# Nanobody mutations at a kinesin motor domain interface

The target is a kinesin motor domain-containing protein from Gammaproteobacteria, possibly a single domain of it.

Target sequence: MQFILRIRPINHSDLGSECPYLVDEDDYAMYANGLLDDIASEVGVLSVSRSGDSLNIDVDDKIDEKQLKEIVKPYFSNDRFCKYRFVSLDVMS

Starting nanobody, numbered sequentially along the chain: EVQLVESGGGLVQAGESLRLSCAASGSIEGITLIGWYRQPPGKQREGVAAIIGEDLPVYAESVKGRFAISKANAKNTVYLQMNSLRPEDTAVYYCKVDVRDASYWGQGTQVTVSS

Folding the sequences together gives this model.
Amino acid sequence: MQFILRIRPINHSDLGSECPYLVDEDDYAMYANGLLDDIASEVGVLSVSRSGDSLNIDVDDKIDEKQLKEIVKPYFSNDRFCKYRFVSLDVMS
Amino acid sequence: EVQLVESGGGLVQAGESLRLSCAASGSIEGITLIGWYRQPPGKQREGVAAIIGEDLPVYAESVKGRFAISKANAKNTVYLQMNSLRPEDTAVYYCKVDVRDASYWGQGTQVTVSS
């Protein structure tokens, strides 16, 4: 089953001056590719590809949208606030 | 804070079995995932097997039919039974627990499978 995870770069309104790295588009792409690698390492994730702000995630048929949200949530919280922000997770097809 | 204690690693011959254990303690209310990940020499860490939610086991394709994940009734300990081990299963095996939007990792236990 395929999902699309949409993200965005953080901006000054999210963190003020705490994250200068997200002002640069090249830095955002590096962090977004890091997210792709992190998600690809999760159990039940068959493949991940990124096109800009969208990650296409193919998962084991046992995994539904709610479960995938729980798997990816840790990558959007805690001391990772200089990376990106979650926008949406939707079923494809 | 969450503490994870892994055990059961070692050196074995191809075709043999090992069982890994991971005991979780601390602030462990609300576990959404508990499982095993491995880092082969010189490679990125990869998922092996996990229990998602209360009782949904999921496996990497490379270990389906050979490895079995299970947990104790108290949900504080997870096991990985590894059968028919191959040299490519050689890695440091890590336990991970996801609790309330955070991931916690064990120190890792070495598994080495010689041909």

All structures and mutation effects here are computed predictions, not measurements.

## CDR2 and the neighbouring loops

Problem: The nanobody's Leu33 grazes the target's Glu42 and Ile71, while its Pro57 and Tyr59 brush target Lys62 and Val43, respectively. What does L33F + P57Y + Y59S do?

Solution: Predicted affinity decreases sharply, and no reliable binding pose emerges. Added bulk or an altered CDR2 shape could be responsible, but the three mutations cannot be separated.

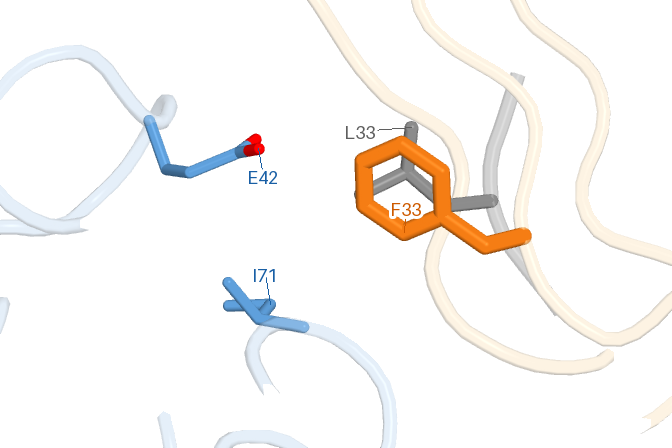
L33F near target Glu42 and Ile71, with the old side chain gray, the new one orange and target residues blue. Dashes in these pictures mark polar contacts in a single prediction; the description keeps to bonds found in a majority of the models.

Problem: Binder Leu56 rests on target Lys62. Binder Asp101 lies against Lys73, makes a backbone hydrogen bond to Ser77 and sits near the like-charged Glu70. How does L56S + Y59W + D101N fare?

Solution: It scores far below the starting design and cannot be placed with confidence. Any relief of charge repulsion does not rescue this combination.

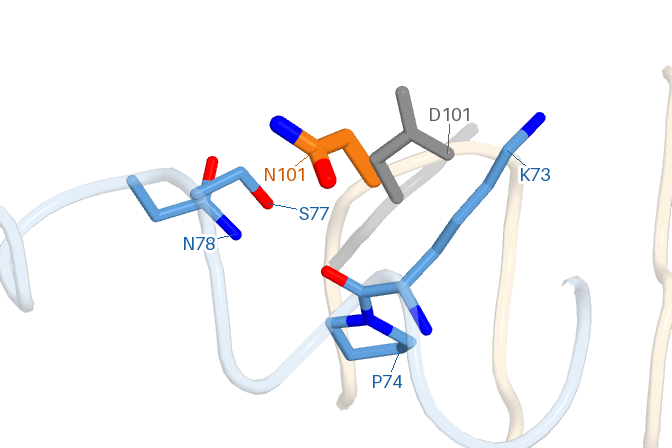
D101N overlaid on the earlier pose, with target Lys73, Pro74, Ser77 and Asn78.

Problem: Binder Tyr59 only skims target Val43. What happens with Y59R alone?

Solution: The modelled interface deteriorates drastically, leaving no dependable pose. So faint a contact does not explain this; the tyrosine may support the nanobody's own structure.

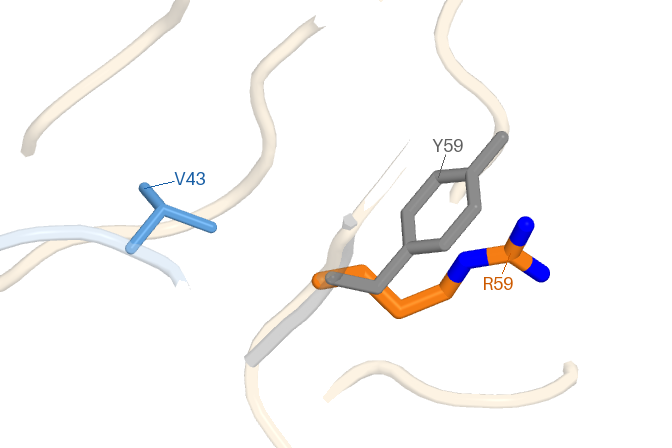
Y59R beside target Val43.

## CDR3 and CDR2

Problem: Binder Pro57 brushes target Lys62, Asp101 meets Lys73 and Ser77, and Ala102 grazes Pro74. What follows from P57Y + D101K + A102H?

Solution: The variant comes out far behind in the prediction, with its placement uncertain. Lysine might complement target Glu70 but could also repel Lys73, and either companion mutation may contribute.

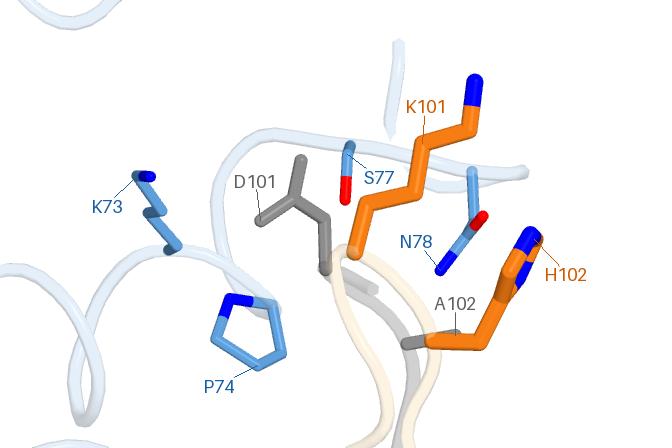
D101K + A102H overlaid on the earlier pose, with target Lys73, Pro74, Ser77 and Asn78.

Problem: Binder Asp101 sits near both the acidic Glu70 and the basic Lys73 of the target. What is the effect of D101M?

Solution: Predicted affinity decreases steeply, and no convincing complex forms. Removing the charge is evidently not enough to help, and the contacts leave the loss unexplained.

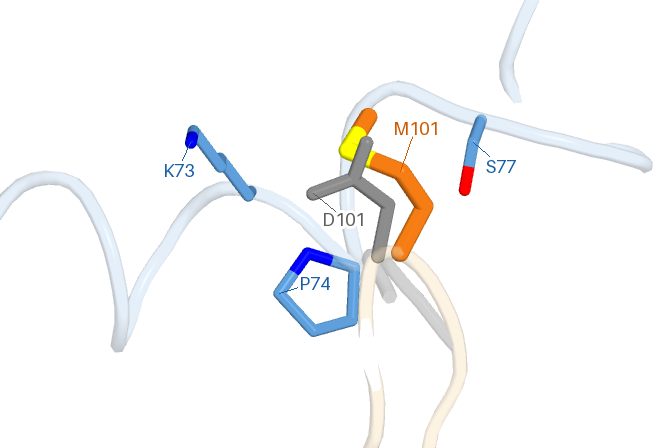
D101M with target Lys73, Pro74 and Ser77.

Problem: Binder Ala50 sits against target Val43, which Tyr59 also skims, and Asp98 lies on Pro74. How does A50E + Y59M + D98A compare?

Solution: It underperforms badly in silico, without a trustworthy pose. Glutamate seems ill suited to a spot beside the target's nonpolar Val43 and acidic Glu42, though losing Tyr59 might suffice.

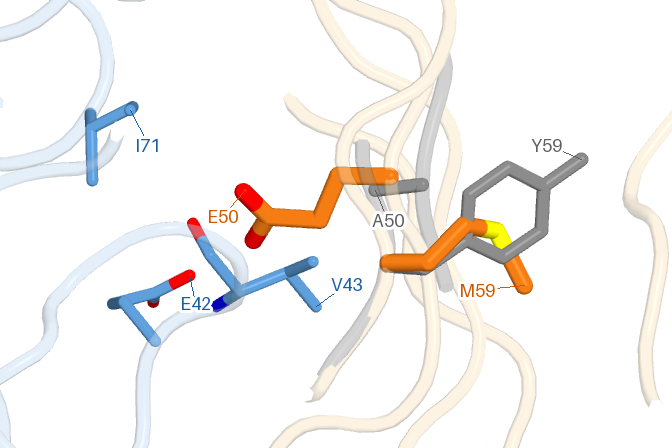
A50E + Y59M overlaid on the earlier pose, with target Glu42, Val43 and Ile71.

Problem: Binder Ala102 makes only glancing contact with target Pro74. What does A102L do?

Solution: The modelled interface improves, making this the current lead. Leucine lightly touches target Pro74, Ser77 and Asn78, so its longer reach probably covers a little more surface.

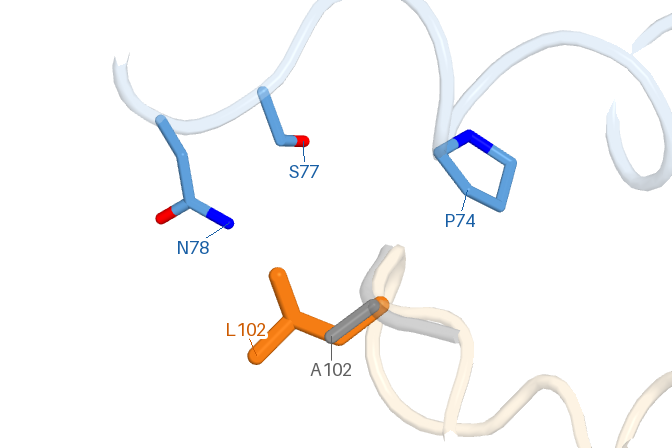
A102L with target Pro74, Ser77 and Asn78.

Problem: In the current lead, Ala50 meets target Val43, and Leu102 brushes Pro74, Ser77 and Asn78. What about A50V + L102Y?

Solution: This step scores far below the current lead and yields no credible pose. Both side chains grow, so crowding at either site is plausible.

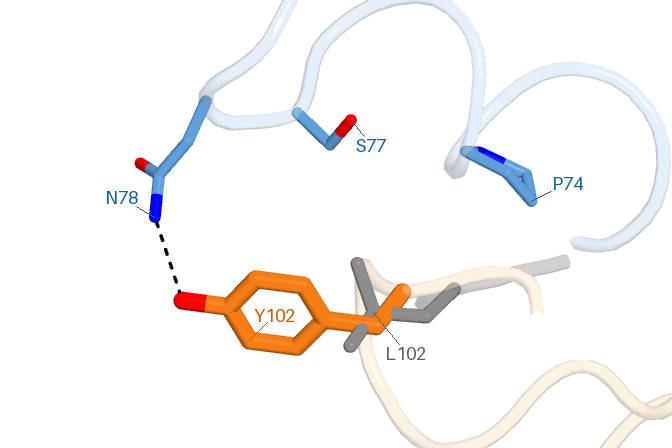
L102Y with target Pro74, Ser77 and Asn78.

Problem: Binder Asp101 still contacts target Lys73 and Ser77, close to Glu70. How does D101Y fare?

Solution: Predicted affinity is essentially unchanged, and Asp101 stays. Tyrosine keeps the Lys73 packing and the backbone hydrogen bond to Ser77 while removing the like-charge pairing. A negative charge thus seems dispensable here, although methionine, tried before Leu102 was present, fared much worse.

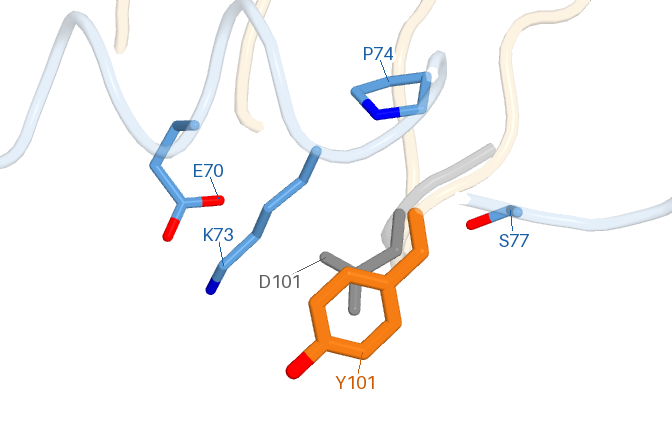
D101Y with target Glu70, Lys73, Pro74 and Ser77.

Problem: Binder Ala50 and Tyr59 border target Val43, and Asp101 lies on Lys73. What results from A50L + Y59S + D101R?

Solution: Predicted affinity decreases greatly, and the pose is no longer well defined. Each of these positions has featured in earlier losses, so none can be singled out.

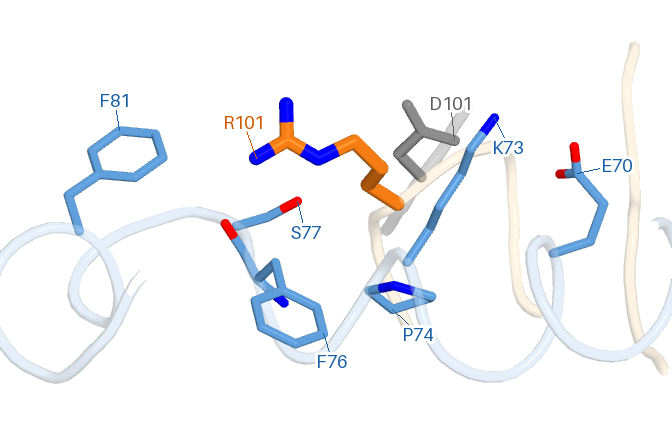
D101R overlaid on the earlier pose, with target residues including Glu70, Lys73, Pro74 and Ser77.

Problem: Binder Ser103 just reaches target Pro74. What does S103P do?

Solution: It comes out behind in the prediction, even though the proline packs against target Pro74 and binder Ile52 gains contact with Ile71. The contacts do not account for the loss; proline may constrain the CDR3 backbone unfavourably.

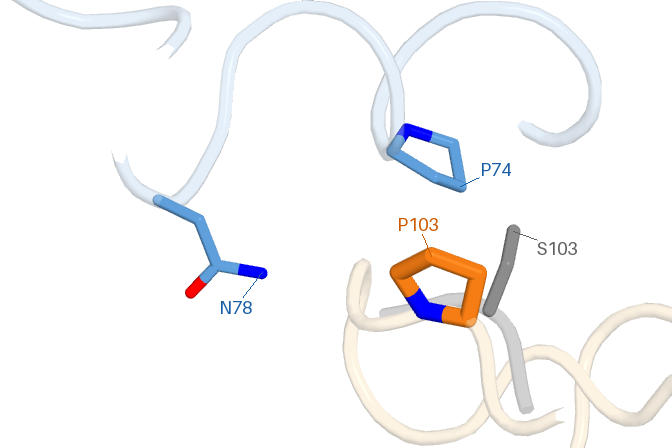
S103P with target Pro74 and Asn78.

Problem: Binder Pro57 brushes target Lys62, Asp98 lies on Pro74, and Arg100 has no consistent partner. How does P57I + D98V + R100K compare?

Solution: It outperforms the current lead in silico, and all three mutations carry forward. Val98 offers target Pro74 a nonpolar partner, while Ile57 and Lys100 remain peripheral. Binder Leu33 and Ile52 now pack against Ile71, and Leu56 against Gln67. Closer seating on the helix may explain the gain, but no single mutation can claim it.

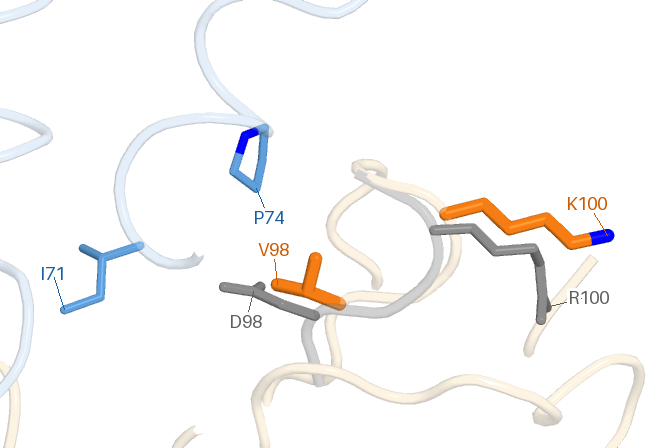
D98V + R100K with target Ile71 and Pro74.

## CDR1 and CDR2 along the target helix

Problem: Binder Leu33 rests on target Ile71, and Ile52 spans Ile63, Gln67 and Ile71. What happens with L33W + I52L?

Solution: The modelled interface deteriorates severely. Trp33 still meets target Ile71, but Leu52 retains only Gln67. Binder Thr32 loses its packing on Glu70 and Val58 on Ile63, although Ile57 gains a backbone hydrogen bond to Lys62. The bulkier ring or the altered branching may disturb a close fit.

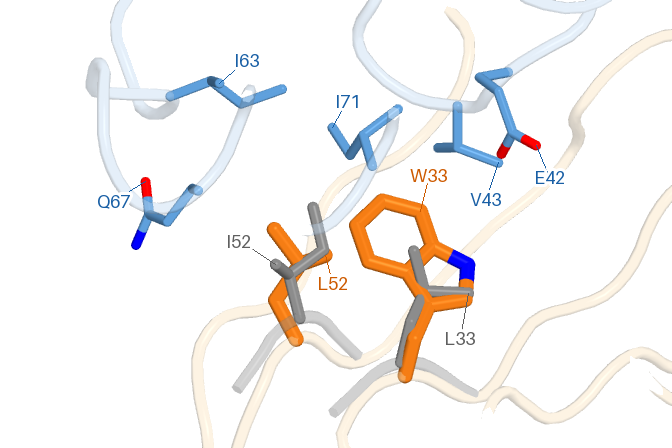
L33W + I52L with target Glu42, Val43, Ile63, Gln67 and Ile71.

Problem: Binder Gly53 has no stable contact, while Leu56 lies against target Lys62 and Gln67. What does G53V + L56V do?

Solution: Predicted affinity increases, and the pair joins the current lead. Val53 packs against target Lys66, Gln67 and Glu70 and makes a backbone hydrogen bond to Gln67; Val56 keeps the leucine's partners. Binder Glu54 gains packing and a salt bridge with Lys66, and Thr32 a hydrogen bond to Glu70. Filling the space at 53 plausibly helps, though neither mutation is tested alone.

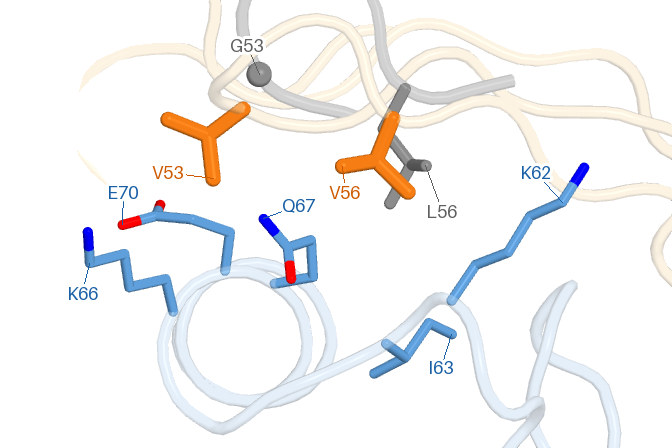
G53V + L56V with target Lys62, Ile63, Lys66, Gln67 and Glu70.

Problem: Binder Ile52 now sits against target Gln67 and Ile71. What is the effect of I52N?

Solution: The variant scores below the current lead. Asparagine only grazes those residues, binder Thr32 loses its hold on Glu70, and Leu33 its packing on Ile71. Isoleucine's nonpolar shape apparently helps seat CDR1 as well.

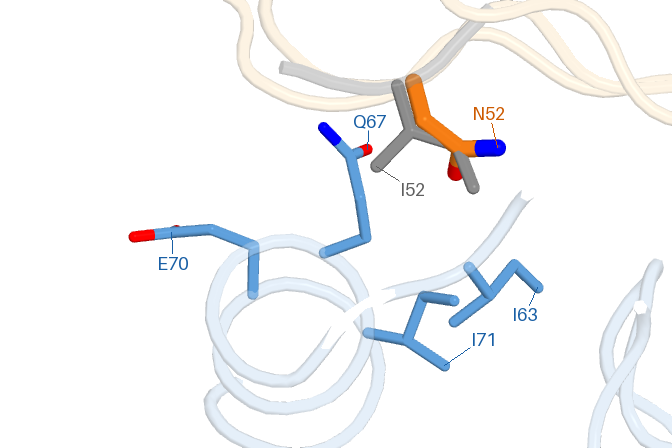
I52N with target Ile63, Gln67, Glu70 and Ile71.

Problem: Binder Thr32 both packs against and hydrogen-bonds to target Glu70. How does T32V fare?

Solution: The two come out about level in the prediction, and threonine stays. The similarly shaped valine keeps the packing without the hydrogen bond, suggesting that the bond adds little.

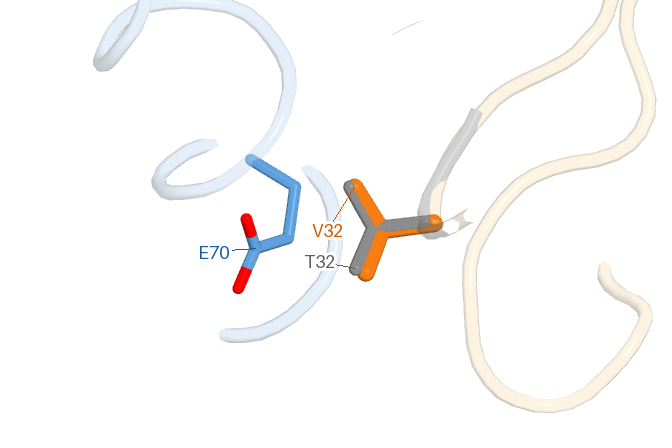
T32V beside target Glu70.

Problem: Binder Val53 contacts target Lys66, Gln67 and Glu70, and Glu54 forms a salt bridge with Lys66. What follows from V53L + E54D?

Solution: It underperforms in silico. Leu53 keeps the packing but loses the backbone hydrogen bond to target Gln67. Asp54 has no lasting contact, perhaps being too short to reach Lys66. Binder Asp55 gains a hydrogen bond to Gln67, which apparently does not compensate.

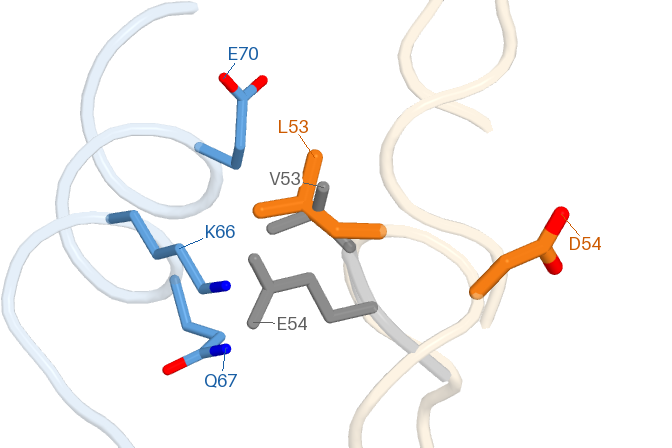
V53L + E54D with target Lys66, Gln67 and Glu70.

## The whole interface

The best design carries G53V + L56V + P57I + D98V + R100K + A102L. It scores far above the starting nanobody, with a confidently predicted interface.

Final sequence: EVQLVESGGGLVQAGESLRLSCAASGSIEGITLIGWYRQPPGKQREGVAAIIVEDVIVYAESVKGRFAISKANAKNTVYLQMNSLRPEDTAVYYCKVVVKDLSYWGQGTQVTVSS

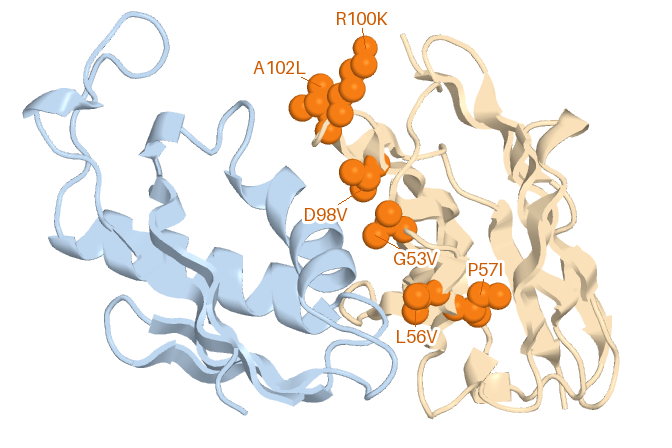
The final complex, with the target pale blue, the binder pale orange and the changed side chains as orange spheres.

Along the target's helical stretch from Lys66 to Pro74, the predictions favor well-fitted aliphatic side chains: binder Leu33 and Ile52 on Ile71, Val53 and Val56 on Gln67, and Val98 on Pro74, with Leu102 at the edge. Threonine or valine at 32 suits Glu70, and aspartate or tyrosine at 101 suits Lys73.

The modelled complex also pairs binder Glu54, Lys64 and Lys96 with target Lys66, Asp60 and Glu42, respectively. Binder Tyr37 hydrogen-bonds to Glu42, Gly47 pairs with the backbone of Ser41, and Ala50 and Val58 cover Val43. Of these binder positions, only 50 and 54 are varied.

The predictions favor keeping Tyr59 despite its slight contact, and avoiding asparagine at 52, methionine at 101 and proline at 103. They also argue against larger residues at 50, aromatics at 33 or 102 and a shorter acid at 54, though that evidence comes only from combined mutations.